The binder covers a surface of FliK, the flagellar hook-length control protein of Burkholderia, where a short helix, several strands and their surrounding loops expose many aromatic side chains.

Target sequence: MNFCRIAFRGSTVALAALFIHAAPLHAQSTPGIPDPAAVGLTPGTGQNGAPTVSACFYNYRTGVVAGFPAQITSWWIVTNQRNNPQCTPPGGLPSPNWQEMTYFHDMPVGSTISACWSFSWPSDWQPIGYSADPSKCGYWPSGQIPGAQPNVVFLKRVR

Starting design, a 66-residue minibinder: SNEEYMKLVEEVKEKLIKIMKKNGVSDEEIEFFMGPGPGGFYLAELLSKLSPEDREEFLSYLKMVR

Co-folded model of the target and the binder:
């Protein structure tokens, strides 16, 4: 009777140590994305020292960020979208096939960030300017006149 | 001007939301698509929820502000 309990106790300690070693290395460095590499995201550091993730994507239907939880999407903002030749499929044309997202949720009041255009953003942030910059947010087709429409927003955290 | 562009953006936003709601897209999914995060990665999944006619209309509006 007591012999089985002792053996299970030893096994439980080994399993707990194994689970600790299996924890994702970047869980704390990419809030809400515990294993960015498993979903095809490359972590980095960007504006204001904030965490970033970046990826190629082929097609909006399949997306390299399919595992990105919807409930944390207001924590991250697209800060770069441009052509990356390493993301171009064979025989493909240059396109805005690479994106970088920046974690801006915990930036202090008064912080500023430059980001790619979106329809909306959290009310804690207000736009303070716009620009057209195809090297930052290059969704313009090749050969069009740069600056015809804003593709960059400058945001300030106001609360 | 930036003012004219932002007025166009607000008009397009209203049209896109109306189309999405007509096709049963939830308020949460609409907020995800419209927001600053990675919602654009899921455009193809969103389009698959729209009727073929509404999908073409949606894309025509989106192109006005891209």
């Amino acid at each position: 009777m007591n012999f089985c309990r002792i053996a299970f106790r030893g096994s439980t300690v080994a399993l707990a140590a194994l689970f600790i070693h299996a924890a994702p290395l970047h869980a704390q460095s990419t809030p809400g994305i515990p294993d960015p590499a498993a979903v095809g995201l490359t972590p980095g550091t960007g504006q204001n020292g904030a965490p970033t993730v970046s990826a190629c994507f082929y097609n909006y239907r399949t997306g390299v960020v399919a595992g990105f939880p919807a409930q944390i999407t207001s924590w991250w903002i697209v800060t770069n979208q441009r052509n990356n030749p390493q993301c171009t499929p064979p025989g493909g044309l240059p396109s805005p096939n690479w994106q970088e997202m920046t974690y801006f949720h915990d930036m202090p009041v008064g912080s500023t960030i430059s980001a790619c255009w979106s329809f909306s953003w959290p009310s804690d942030w207000q736009p303070i300017g716009y620009s057209a910059d195809p090297s930052k947010c290059g969704y313009w087709p090749s050969g069009q006149i740069p600056g015809a429409q804003p593709n960059v927003v400058f945001l300030k955290r106001v609360r | 001007s930036n003012e004219e562009y932002m007025k166009l953006v607000e008009e397009v936003k209203e049209k896109l939301i109306k189309i999405m709601k007509k096709n049963g897209v939830s308020d949460e999914e609409i907020e995800f698509f419209m927001g600053p995060g990675p919602g654009g990665f899921y455009l193809a999944e969103l389009l698959s929820k729209l009727s073929p006619e509404d999908r073409e209309e949606f894309l025509s509006y989106l192109k006005m502000v891209r």

All structures and binding effects here are computational predictions, with no experimental measurement behind them. Every mutation is in the binder, and each variant is compared with the reference, the best design so far. Mutations carry forward only when a variant becomes the reference.

## Variant 1: position 64

Glutamine in place of Met64 alters a helix 4 residue that only grazes target Gln149. The mutation is expected to reduce affinity sharply. No reliable binding pose emerges, which so small a contact does not explain.

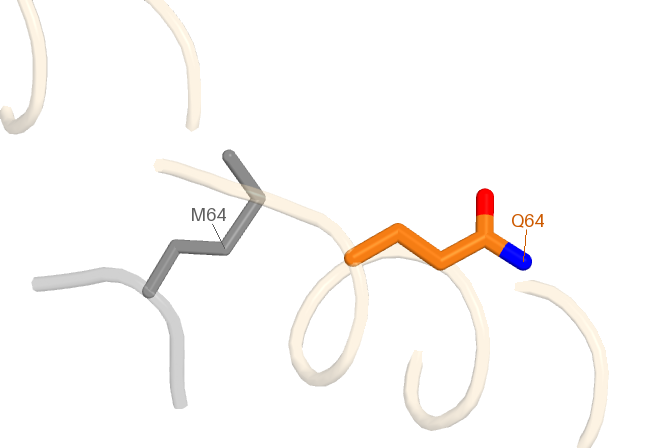
Glutamine in place of Met64, laid onto the earlier pose, with the old side chain gray and the new orange; target residues, blue in close-ups, are too distant to appear. Only one of the repeated predictions is pictured each time, with dashes for its possible hydrogen bonds; the text follows the consensus of the predictions, so the two can differ.

## Variant 2: position 45

Glu45, in helix 3, lightly brushes target Arg61. With alanine in its place, expected affinity is essentially unchanged. Alanine makes no lasting contact, suggesting that the glutamate contributes little.

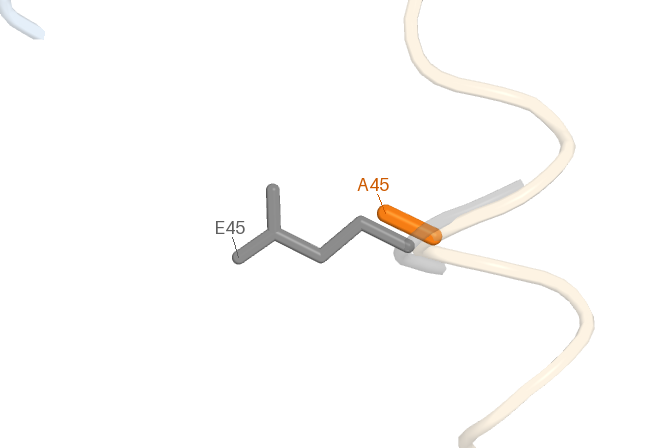
Alanine in place of Glu45, with no target residue near enough to draw.

## Variant 3: positions 5 and 43

This variant has glutamate in place of Tyr5, which lies against target Trp117 and Pro150, and valine in place of Leu43, which has no steady partner. Together they are expected to reduce affinity. Glu5 merely skims target Tyr130, and Val43 stays unengaged. Lost aromatic packing is a plausible cause, though neither mutation is tested alone.

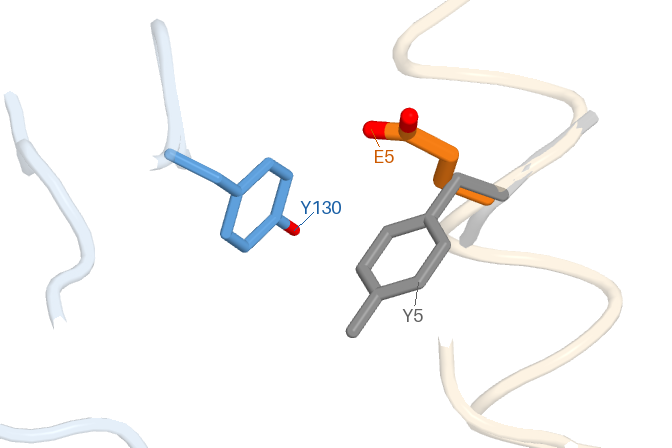
Glutamate in place of Tyr5 near target Tyr130, with the old binder laid onto the new pose.

## Variant 4: positions 5 and 34

Valine in place of Tyr5 accompanies tyrosine in place of Met34, a helix 2 residue that rests on target Phe119 and hydrogen-bonds through its backbone to Phe119 and Ser120. The pair is expected to reduce affinity greatly, and the model finds no dependable pose. Either shrinking one side chain or enlarging the other could be responsible.

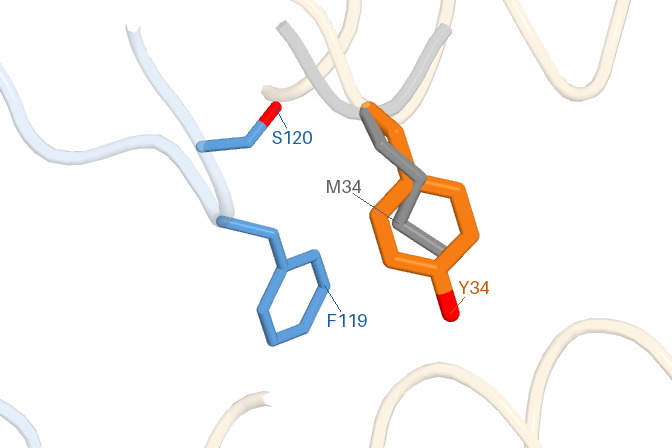
Tyrosine in place of Met34, with target Phe119 and Ser120.

## Variant 5: positions 2 and 6

Aspartate in place of Asn2 and glutamine in place of Met6 change two helix 1 residues that touch target Tyr130. The combination is expected to enhance affinity and becomes the reference. Asp2 keeps its contact, Gln6 hydrogen-bonds to Tyr130, and binder Tyr42 gains packing against target Phe57. A polar partner may suit this tyrosine, but the two mutations share the credit.

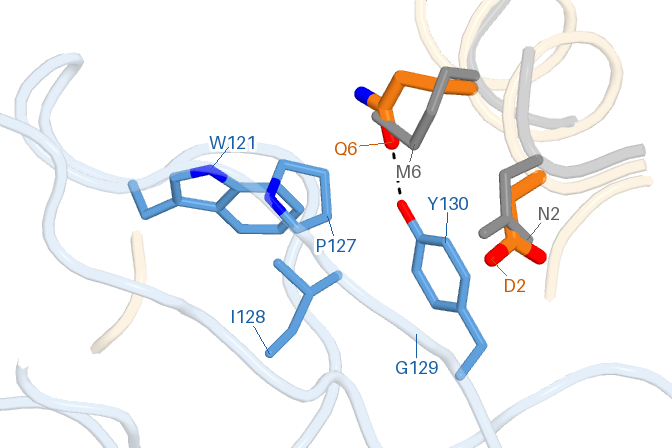
Aspartate in place of Asn2 and glutamine in place of Met6 near target Trp121, Pro127 and Tyr130, with the old binder laid onto the new pose.

## Variant 6: positions 2 and 32

Next come tyrosine in place of Asp2, beside target Tyr130, and tyrosine in place of Phe32, which leans on target Val65. This is expected to reduce affinity. Tyr2 adds contact with target Pro127, but Tyr32 only grazes target Tyr60 and Val65. The extra hydroxyl may sit poorly in that greasy contact, though either mutation could matter.

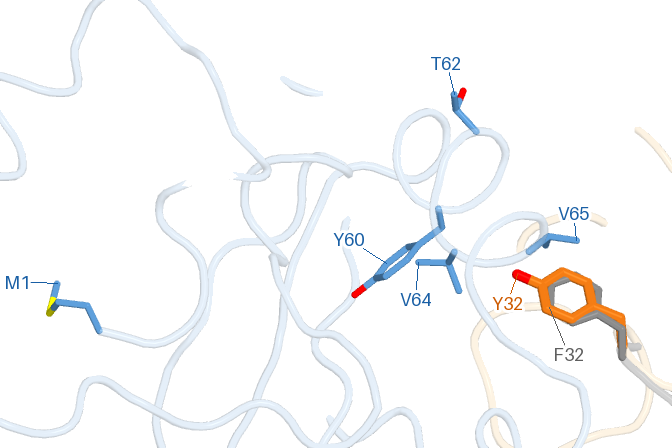
Tyrosine in place of Phe32, with target Tyr60, Val64 and Val65.

## Variant 7: positions 37 and 59

Methionine in place of Gly37 changes a loop residue close to target Thr73, Trp76 and Val78, while glutamate in place of Leu59 changes a helix 4 residue with no stable target contact. The variant is expected to reduce affinity severely and yields no trustworthy pose. The loop may need glycine's small size, or the new charge may disturb the binder's fold.

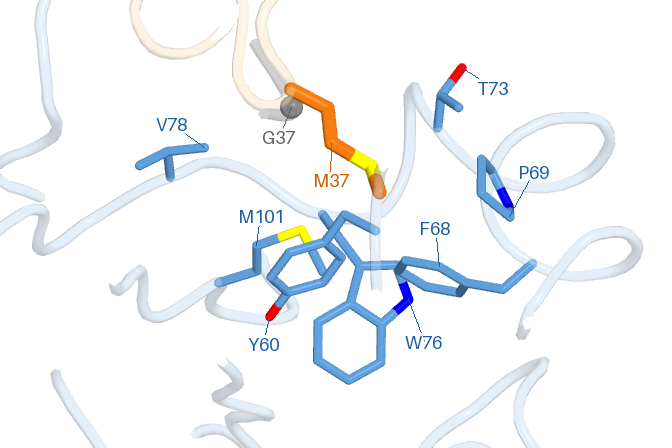
Methionine in place of Gly37, with target Thr73, Trp76 and Val78.

## Variant 8: positions 45 and 66

Lysine in place of Glu45, near target Arg61, is paired with glutamine in place of Arg66, which packs against target Trp117 and Trp140 and hydrogen-bonds to the Trp117 backbone. Expected affinity stays about level. Lys45 finds no steady partner, and Gln66 keeps the packing without the hydrogen bond, suggesting that neither original charge is essential.

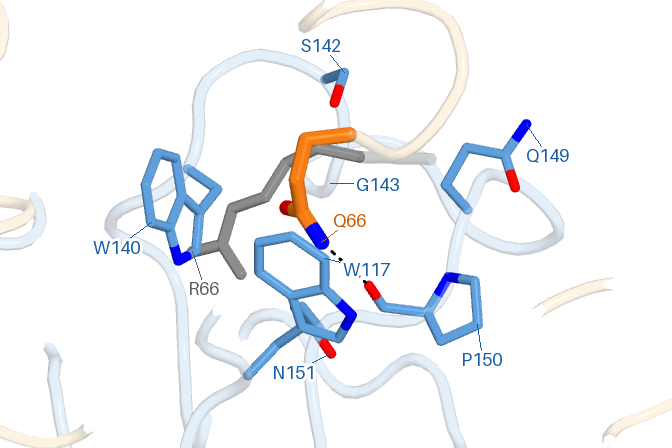
Glutamine in place of Arg66, with target Trp117, Trp140 and Pro150.

## Variant 9: position 40

Gly40, in the binder's central loop, makes only faint contact with target Trp140. Arginine in its place is expected to enhance affinity, giving a new reference. Arg40 hydrogen-bonds to the backbone of target Cys116 and Trp117 and packs against Trp117, Ser118 and Trp140. Its long chain probably fills unused space while its tip reaches backbone carbonyls, outweighing the contacts that binder Val9 and Val12 lose with target Phe119.

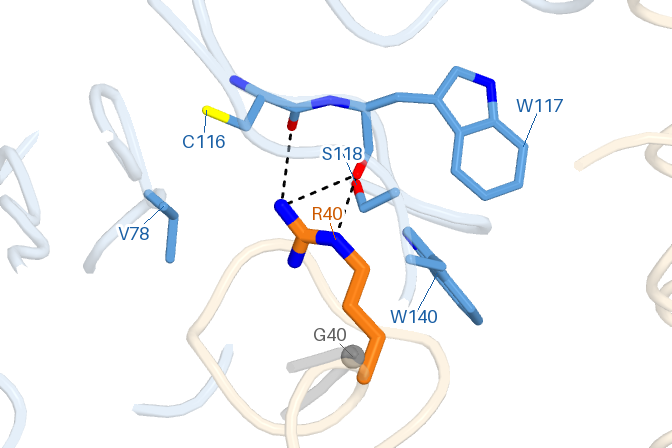
Arginine in place of Gly40, with target Cys116, Trp117, Ser118 and Trp140.

## Variant 10: position 38

Phenylalanine in place of Pro38 enlarges a loop residue that sits against target Phe68. The change is expected to reduce affinity markedly. The ring touches more of the target, including Tyr60, Trp76 and Met101, but binder Arg40 and Phe41 lose contacts. Added bulk, or the loss of proline's rigidity, may unseat the neighboring residues.

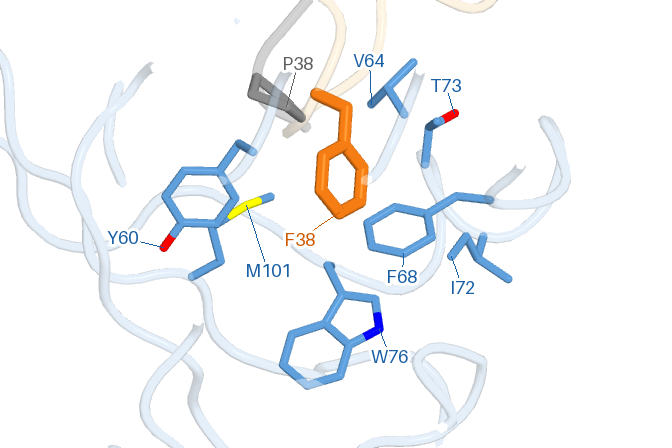
Phenylalanine in place of Pro38, with target Tyr60, Phe68, Trp76 and Met101.

## Variant 11: position 62

Leu62, in helix 4, nestles against target Phe119 and Trp140. Lysine in its place is expected to reduce affinity. Lys62 hardly reaches Phe119, and binder Arg40 and Arg66 both lose their packing with Trp140. A charged, flexible chain seems a poor substitute for leucine between these rings.

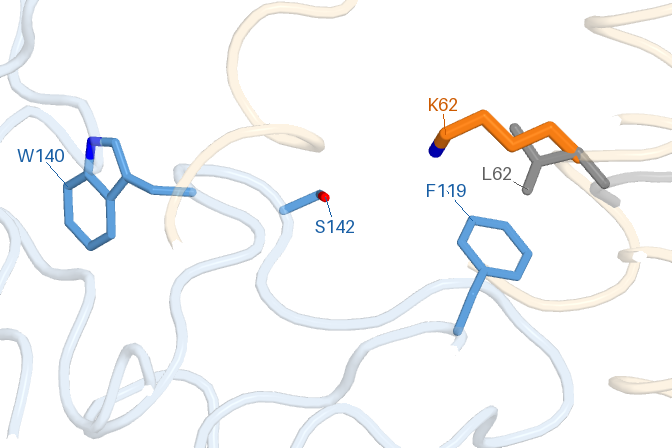
Lysine in place of Leu62, with target Phe119 and Trp140.

## Variant 12: position 12

Alanine in place of Val12 trims a helix 1 residue at the edge of target Phe119. This is expected to reduce affinity. Ala12 has no lasting contact, and although other residues gain some, binder Asp2 and Tyr5 lose their packing on target Tyr130. Valine may help hold the helix in position.

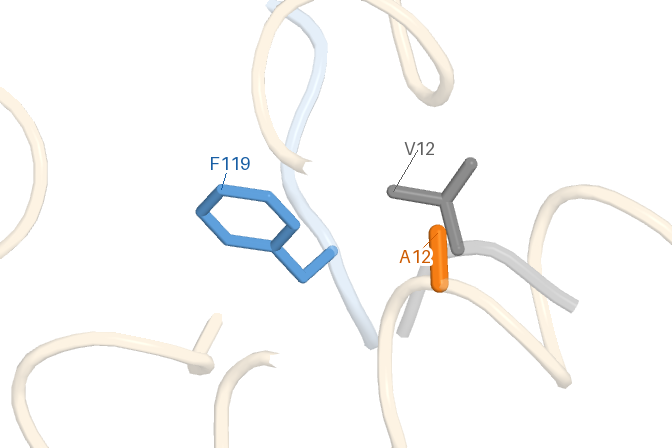
Alanine in place of Val12, with target Phe119.

## Variant 13: positions 36 and 40

Tyrosine in place of Pro36, which contacts target Ile77 and Phe104, comes with glutamate in place of Arg40, which bonds to the backbone of target Cys116 and Trp117. The pair is expected to reduce affinity substantially. Tyr36 spreads onto target Trp121 and Pro122, while Glu40 loses the hydrogen bonds, presumably because a carboxylate cannot donate them to carbonyls. Both mutations may contribute.

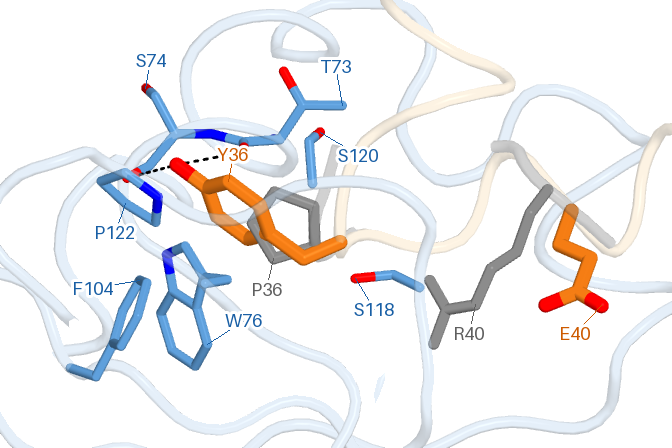
Tyrosine in place of Pro36 and glutamate in place of Arg40, with target Ser74, Trp76, Phe104 and Ser118.

## Variant 14: positions 6 and 28

Phenylalanine in place of Gln6, the hydrogen-bond partner of target Tyr130, joins valine in place of Glu28, which has no regular target contact. The result is expected to reduce affinity. Phe6 packs against Tyr130 without the bond, and Val28 just brushes target Ala70. This fits a polar preference at position 6 without proving it.

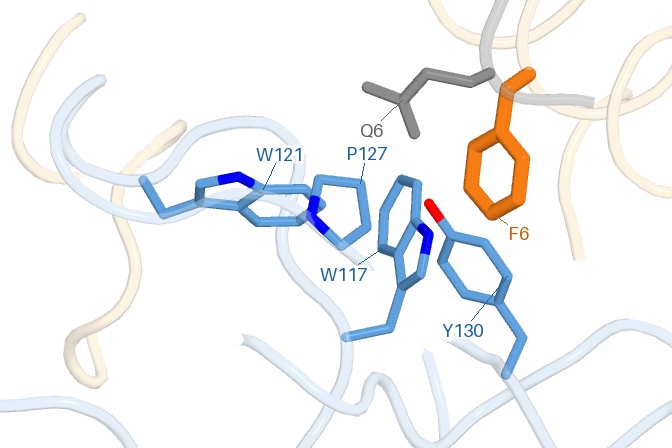
Phenylalanine in place of Gln6, with target Trp117, Pro127 and Tyr130.

## Variant 15: positions 9 and 40

Here the mutations are serine in place of Val9, which touches target Trp117, and aspartate in place of Arg40, which lies along target Cys116 to Ser118. They are expected to reduce affinity. Ser9 still meets Trp117, while Asp40 trades arginine's contacts for a hydrogen bond to target Gln81. The short acid probably cannot replace arginine, although serine may also carry a cost.

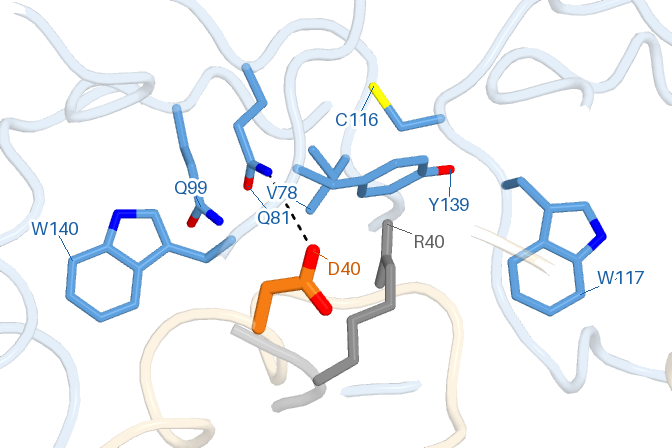
Aspartate in place of Arg40, with target Gln81, Cys116, Trp117 and Trp140.

## Variant 16: positions 43 and 66

This variant puts histidine in place of Leu43, which skims target Trp140, and histidine in place of Arg66, which packs against target Trp117 and Trp140. It is expected to reduce affinity considerably. The pose shifts, His43 makes no steady contact, and both His66 and binder Arg40 lack packing with Trp140. Disruption around that tryptophan may be the cause, through either mutation.

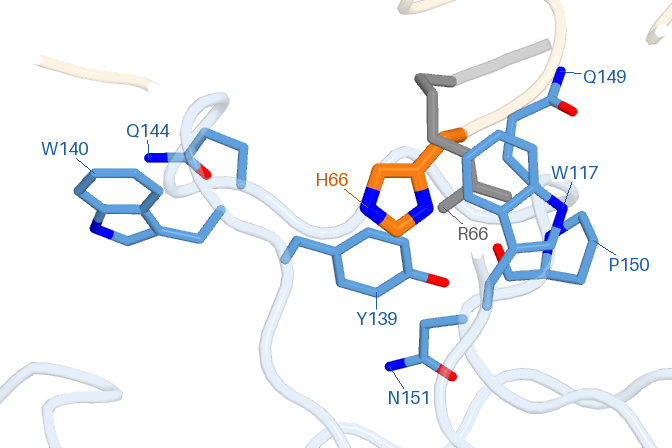
Histidine in place of Arg66, with target Trp117, Tyr139, Trp140 and Asn151.

## Variant 17: position 41

Tyrosine in place of Phe41 adds a hydroxyl to a loop residue resting on target Val78 and Gln81. The mutation is expected to enhance affinity, and the variant becomes the reference. Tyr41 keeps those contacts and adds target Phe57 and Trp140, while the backbone of binder Arg40 gains a hydrogen bond to Trp140. The ring probably seats better, since no bond to the hydroxyl appears.

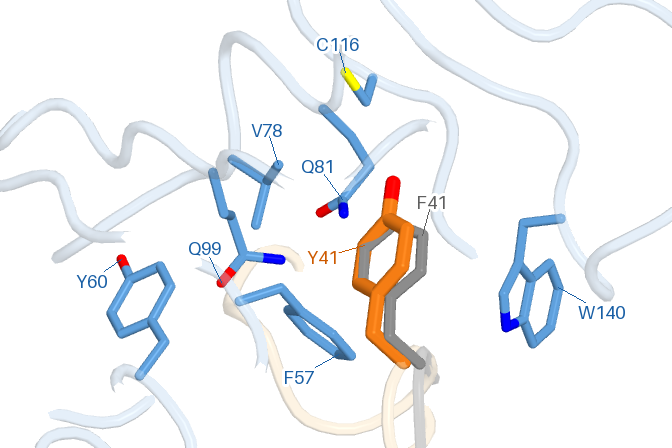
Tyrosine in place of Phe41, with target Phe57, Val78, Gln81 and Trp140.

## Variant 18: position 36

Pro36 fits against target Ser74, Ile77 and Phe104 and shares a backbone hydrogen bond with Val78. Histidine in its place is expected to reduce affinity strongly. His36 adds bonds to the backbone of target Ser74 and Trp76, but binder Arg40 loses contacts with target Cys116, Ser118 and Trp140. As with tyrosine here, a larger ring may distort a loop that proline holds in shape.

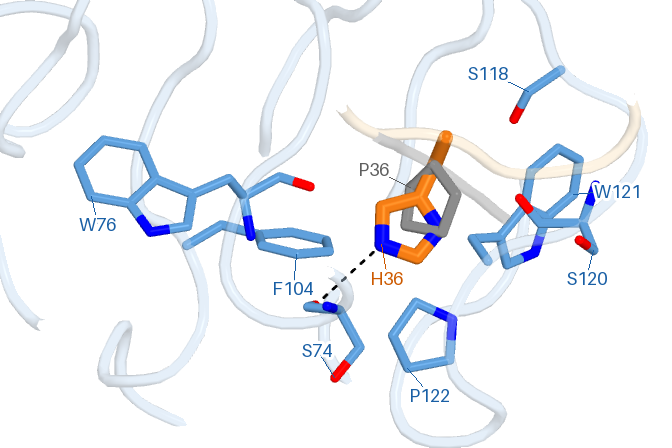
Histidine in place of Pro36, with target Ser74, Trp76, Phe104 and Trp121.

## What the target favors

The best design is variant 17, carrying Asp2, Gln6, Arg40 and Tyr41. Its interface is modelled with confidence, and it is expected to enhance affinity greatly over the starting design.

Final sequence: SDEEYQKLVEEVKEKLIKIMKKNGVSDEEIEFFMGPGPGRYYLAELLSKLSPEDREEFLSYLKMVR

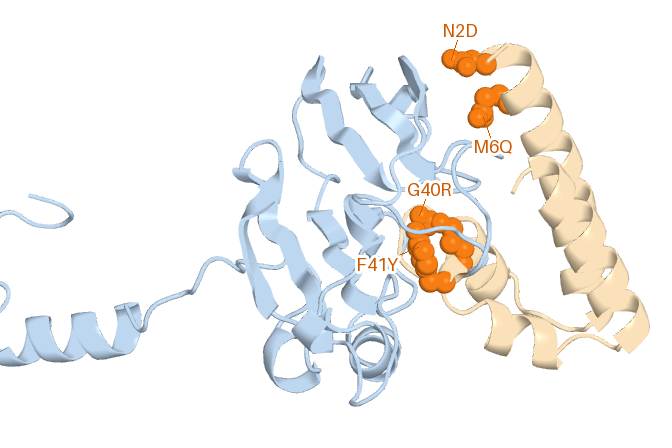
The final complex, with the target pale blue, the binder pale orange and the side chains that differ from the start as orange spheres.

The predictions favor a central binder loop with prolines at 36 and 38, arginine at 40 to bond with the backbone of target Cys116 and Trp117, and tyrosine at 41 among target Phe57, Val78 and Trp140. Around target Phe119, they favor hydrophobic Val12 and Leu62 on the binder, and they support keeping Met64. Paired mutations give weaker support to binder Tyr5 against target Trp117, Asp2 and Gln6 beside target Tyr130, Met34 against target Phe119, and Gly37 in the loop. Binder position 45 appears tolerant.

The predictions disfavor aromatic rings at binder positions 36 and 38, lysine at 62 and, less certainly, acids at 40. Extra contacts at one position appear to be a poor bargain when they cost the loop its other contacts with the target.